The target was an endonuclease/exonuclease/phosphatase family protein from Halarcobacter anaerophilus.

Target sequence: MKNKFKIATYNIWKDCGKFPQRIHQMPEFLKKLDCICLQEDFESDAFCSSDTINEVLQLEKTTLSIRKKKRNGIVSSSNLTILSKVKPNNIQQLIFDENKEDERGTLIVEITYHEKKILIVNTHLTNIDQKKE

Starting minibinder: EILRVRKGDVNVELPTPEPIEVKKMDVRREGGVVLIAVEDEKGVLYIFVINLEPGKFPEFEVDPDKLEEYRQ

The predicted pose of the binder on its target:
């Protein structure tokens, strides 16, 4: 019963759509989770989506900065992020393709949850524009 | 390393830092989101999260005691 691990994963779509208003709305739906995996976590010198979410949730944040680009003189990235209640024991980062705009990667954190070792693997696959056959 | 998972509609290749000796596996899909829970021979739990399509916000509960034993 108390060993159930609650996890969610969200592609938060960088700075698109109703941005940043939708980022400010997310924490309300995330408060009871043990772990949250984020893809396309937008970060620039002026705004970080995961920091905005985590100002409310106050979880342990682990980030892999990928998919860097420069727009109007401003450098930004579209990160992989894991927010967890428990501080990670170990962190691993895999980067598959160093094309900065289409860069793929995997962020792995190891935690101990109720004496069980759990590795959480947050992977961002590039472009799912093909049919899944 | 790559862990290949084929179950139902799910056919994915998962990057891993090392080979995994899979003992138990549970595959769940909620629309375009897949969660794969794998327990290795040493009792270590791996949780892979994959967004195949944007736009959904599923929550998953993983119960380590309810994973299916994996056989080829």
């Amino acid at each position: 019963m108390k060993n159930k691990f609650k996890i969610a994963t969200y592609n938060i779509w960088k700075d698109c759509g109703k941005f940043p208003q939708r980022i400010h709305q997310m924490p309300e739906f995330l408060k009871k989770l043990d772990c949250i995996c984020l893809q396309e976590d937008f970060e620039s010198d002026a705004f970080c989506s995961s920091d905005t979410i985590n100002e409310v949730l106050q979880l342990e944040k682990t980030t892999l900065s990928i998919r860097k680009k420069k727009r109007n003189g401003i450098v930004s990235s579209s990160n992989l992020t894991i927010l967890s209640k428990v501080k990670p024991n170990n962190i691993q980062q895999l980067i598959f393709d160093e094309n900065k705009e289409d860069e793929r990667g995997t962020l792995i954190v190891e935690i101990t949850y109720h004496e069980k070792k759990i590795l959480i693997v947050n992977t961002h696959l590039t472009n799912i524009d093909q049919k899944k056959e | 390393e790559i862990l290949r998972v084929r179950k139902g509609d799910v056919n994915v290749e998962l990057p891993t830092p090392e080979p995994i000796e899979v003992k138990k596996m549970d595959v769940r899909r909620e629309g375009g989101v897949v969660l794969i829970a794998v327990e290795d021979e040493k009792g270590v739990l791996y949780i892979f999260v994959i967004n195949l399509e944007p736009g959904k916000f599923p929550e998953f509960e993983v119960d380590p005691d309810k994973l299916e034993e994996y056989r080829q």

All structures and mutation effects described here were predicted by computer, not measured.

The first design combined G43Y, F60L and V62S, and was strongly disfavored by the calculation against the starting binder, which remained the reference. In that binder, Gly43, Phe60 and Val62 made backbone hydrogen bonds to target Lys116, Ile7 and Phe5, respectively. The mutant could not be placed reliably. Losing a flexible glycine or a strand-friendly valine may have disturbed the pairing, but no mutation could be singled out.

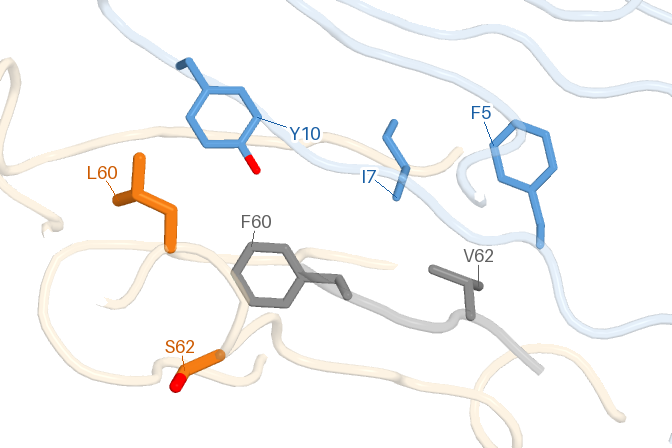
F60L and V62S overlaid on the starting pose near target Phe5, Ile7 and Tyr10, with old side chains gray, new ones orange and target residues blue. Dashes in these pictures mark polar contacts in a single prediction; only those that persist from model to model count as bonds in the text.

With L45A, F48H and V49Y, computed binding went down sharply. All three lay on a binder strand that paired with the target: Leu45 had rested against target Ile118, Phe48 against Val121, and Val49 against Thr9, Cys37 and Asn122. No dependable binding arrangement emerged, perhaps because the mutations removed hydrophobic surface while crowding a site suited to valine.

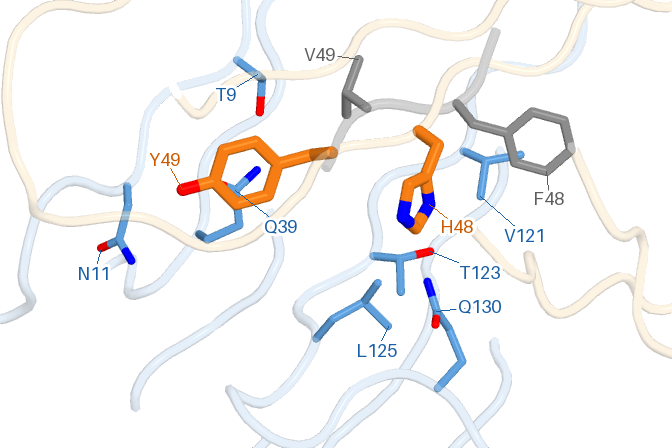
V49Y and F48H near target Thr9, Gln39, Val121 and Thr123.

L52M, E59Q and D63S left predicted binding about the same. Binder residue 52 traded target Ile128 for Leu125 and Thr126, Gln59 hydrogen-bonded to the backbone of target Phe29, and Ser63 only grazed target Asn3 and Lys4. Gains and losses may have canceled, and the mutations were not kept.

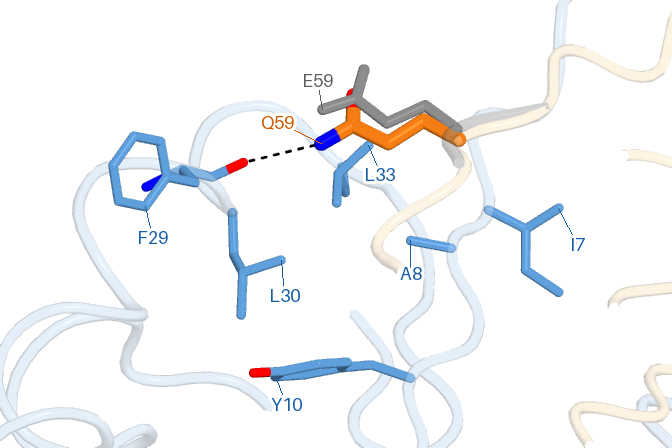
E59Q beside target Ala8, Phe29 and Leu33.

The design carrying V44L, Y46V and V49L came out behind in the prediction. Binder Leu44 and Val46 both touched target Leu119, but Leu49 lost valine's contacts with target Cys37 and Asn122 and its backbone bond to Val121, sitting against Ile7 and Thr9. The longer side chain may have pushed the strands apart, though it was not tested alone.

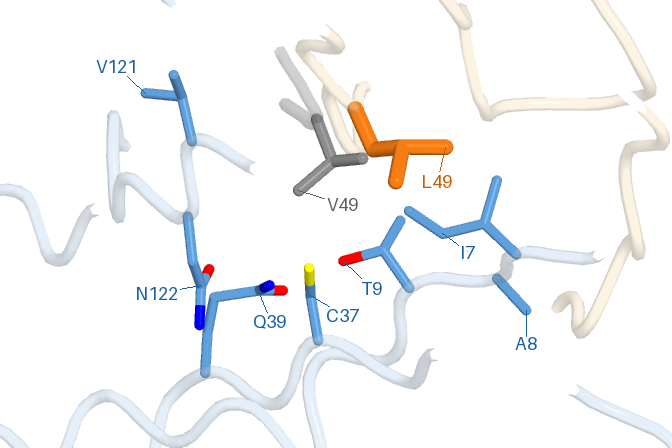
V49L among target Ile7, Thr9, Cys37, Val121 and Asn122.

E13D, Y46W and F60Y together gave a better predicted binder, which became the reference. Where binder Tyr46 had covered target Leu119, the broader tryptophan also reached Val121. Binder Asp13 brushed target Leu125, and Tyr60 kept the backbone bond to target Ile7. Extra hydrophobic coverage was a plausible reason, but the credit belonged to the set.

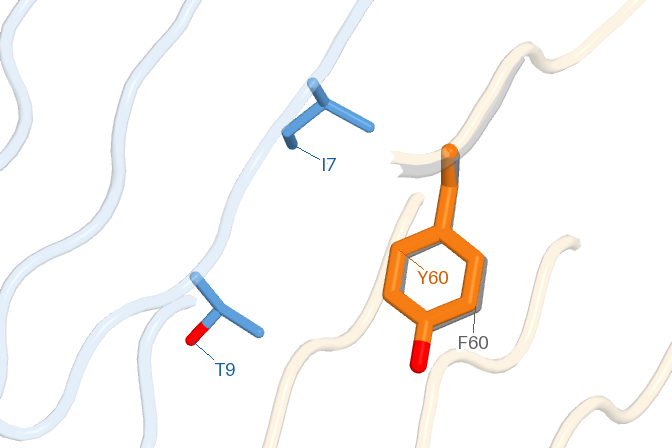
F60Y beside target Ile7 and Thr9.

P58A was favored by the calculation and carried forward. Binder Pro58 had only skimmed target Ile7, Ala8 and Thr9, whereas alanine formed a backbone hydrogen bond with Thr9. Nearby, binder Lys56 paired with target Asn11, and binder Phe57 gained target Ala8 and Leu30. Proline lacks a backbone NH and fits poorly into a sheet, so removing it probably let the strands pair further.

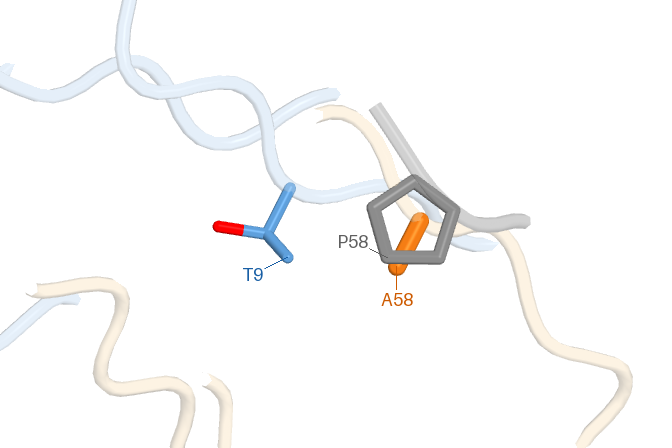
P58A next to target Thr9.

F57H made little difference to computed binding and was set aside. The binder's histidine retained target Tyr10 but gave up phenylalanine's contacts with Ala8 and Leu30, suggesting that these contributed little.

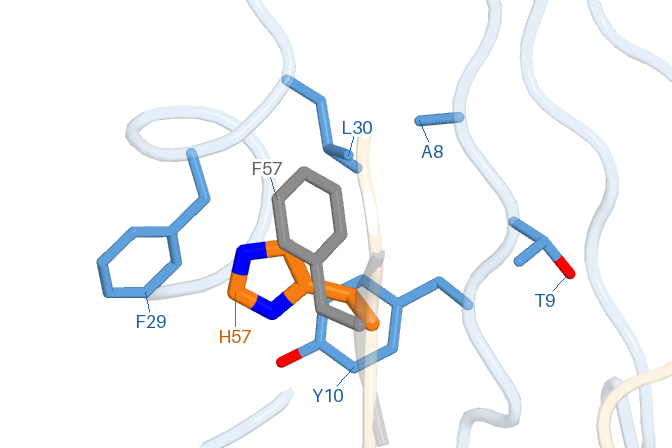
F57H near target Ala8, Tyr10 and Leu30.

E1M, at the binder's N-terminus, came out ahead in the prediction and joined the reference. Neither glutamate nor methionine touched the target consistently, so the contacts did not explain the gain.

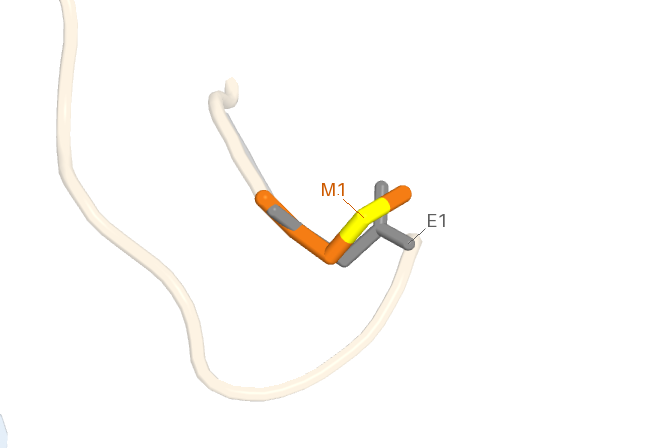
E1M, with no target residue close enough to be drawn.

G31N, E39K and E59T made a poorer predicted binder. Binder Glu39 had formed a salt bridge with target Lys116, which vanished along with the backbone bond from binder Gly43 to that lysine. Binder residue 31 lost a faint contact with target Ile128, while Thr59 still touched target Ala8. The charge reversal seemed the likeliest cause, although it was not isolated.

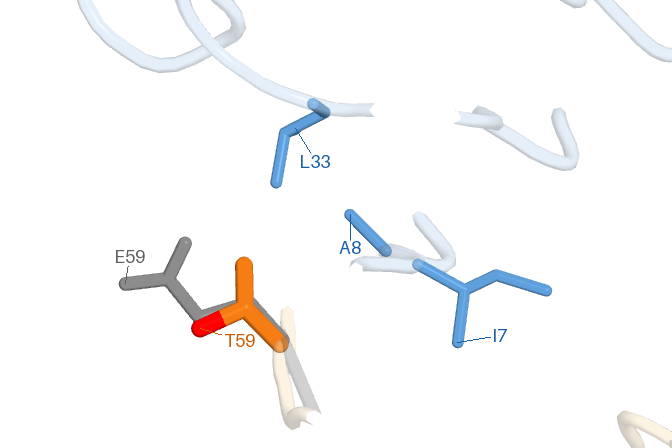
E59T beside target Ile7, Ala8 and Leu33.

A58Q was roughly level with the reference in the prediction, so alanine stayed. The binder's glutamine preserved the backbone bond to target Thr9, supporting the idea that this position needed an available backbone NH more than a particular side chain.

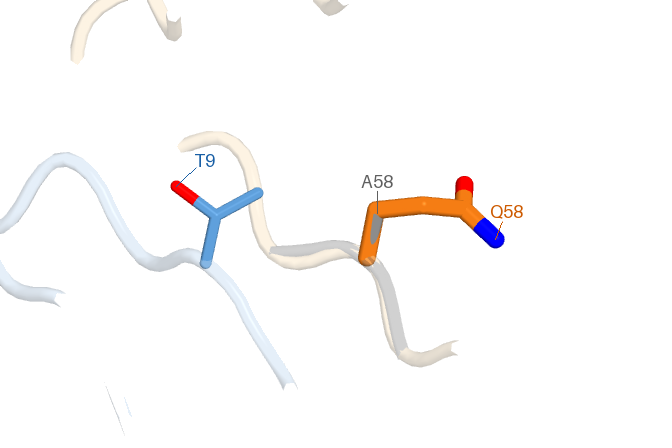
A58Q next to target Thr9.

With F48K, computed binding fell steeply. The binder's lysine still touched target Val121, as phenylalanine had, and added Thr123, while binder Pro15 lost target Leu125. Such modest shifts hardly accounted for the drop. More likely, it was costly to replace an aromatic ring with a charge against a largely hydrophobic surface.

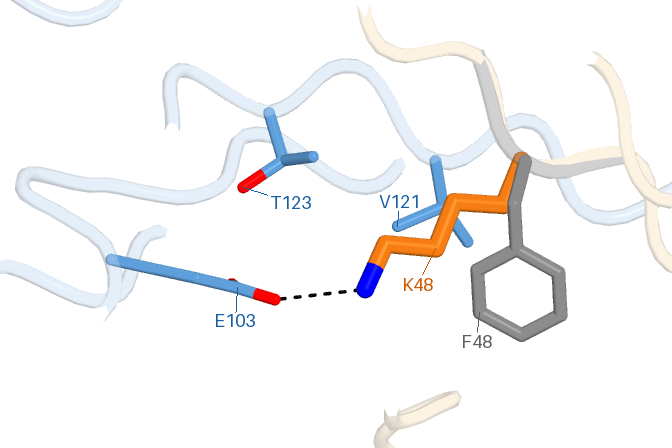
F48K near target Glu103, Val121 and Thr123.

The calculation was indifferent to P54A, which was not adopted. Proline and alanine both lay against target Trp13 from a binder loop, so either small nonpolar residue apparently sufficed.

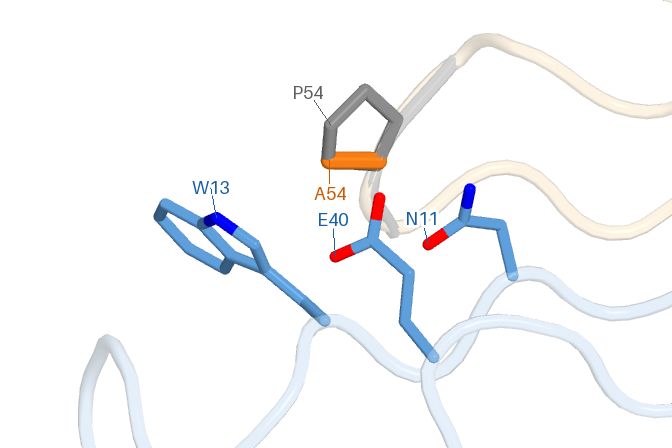
P54A near target Asn11, Trp13 and Glu40.

V12F, F48M and N51G came out far behind in the prediction. Binder Asn51 had nestled against target Thr9, Asn11 and Gln39; glycine lost these contacts and made a backbone bond to Thr123 instead. Binder Met48 still met target Val121, and Phe12 reached target Gln130, but the salt bridge to target Lys116 disappeared. Losing the asparagine, the ring at 48, or both may have been responsible.

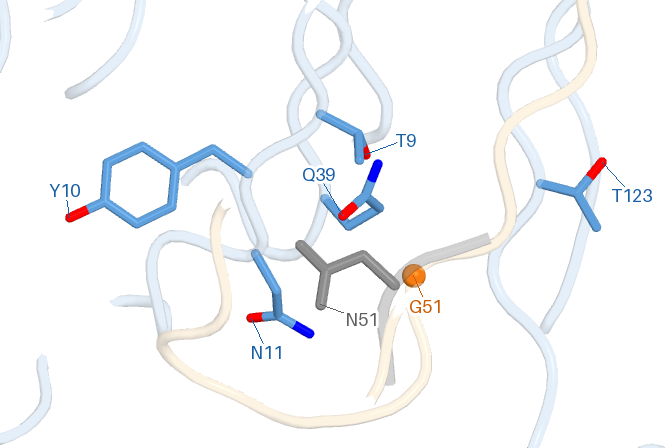
N51G among target Thr9, Asn11, Gln39 and Thr123.

E59V left computed binding essentially unchanged, and the reference stood. Binder Glu59 had leaned on target Ala8, whereas valine made only glancing contacts there and with Ile7, Phe29 and Leu33. This side chain appeared to matter little.

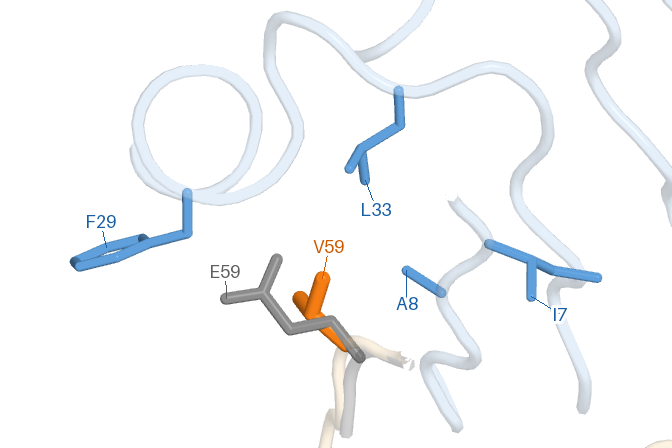
E59V near target Ile7, Ala8, Phe29 and Leu33.

R29I was neither favored nor disfavored by the calculation, and was dropped. Isoleucine lost the binder arginine's contact with target Ile128 and its salt bridge to Asp129. That bridge to a target loop may have been worth little, or new packing elsewhere may have compensated.

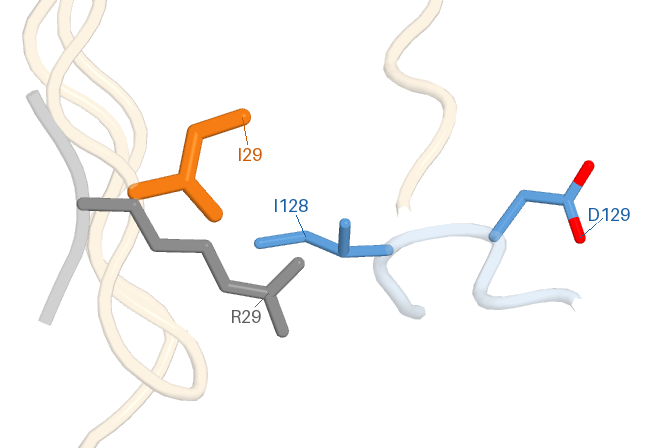
R29I near target Ile128 and Asp129.

G55N gave a comparable predicted binder and did not replace the reference. The binder's asparagine kept glycine's backbone bond to target Asn11 and added a contact with Trp13, with no evident benefit.

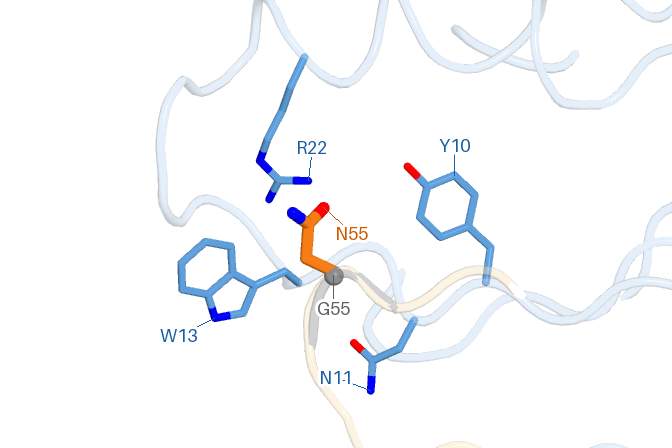
G55N near target Tyr10, Asn11 and Trp13.

The best design overall carried E1M, E13D, Y46W, P58A and F60Y. It was a far better predicted binder than the start, with a confidently modelled interface.

Final sequence: MILRVRKGDVNVDLPTPEPIEVKKMDVRREGGVVLIAVEDEKGVLWIFVINLEPGKFAEYEVDPDKLEEYRQ

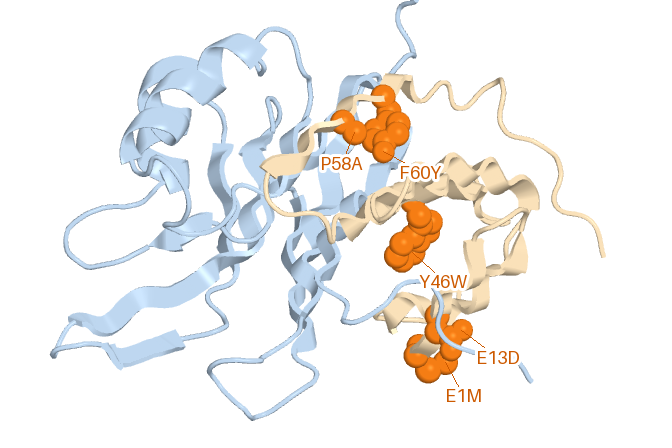
The final complex, with the target pale blue, the binder pale orange and the side chains that differ from the start as orange spheres.

The predictions favored a binder that paired two strands with the target: binder residues 45 to 49 along target Lys117 to Thr123, and binder residues 55 to 62 along target Asn11 to Phe5. On the second strand, the backbone seemed to matter most. Position 58 did better without proline, accepting alanine or glutamine, while 55, 57 and 59 tolerated substitution.

The first strand appeared more selective about side chains. The clearest preference was for hydrophobic phenylalanine over charged lysine at binder position 48. Less certainly, because they changed only in groups, the favored designs had leucine at 45, a large aromatic at 46, compact valine at 49 and asparagine at 51, plus an acidic residue at 39 facing target Lys116. By these predictions, the things to avoid were proline at 58 and a positive charge at 48, and probably also extra bulk at 49, glycine at 51 and a charge reversal at 39.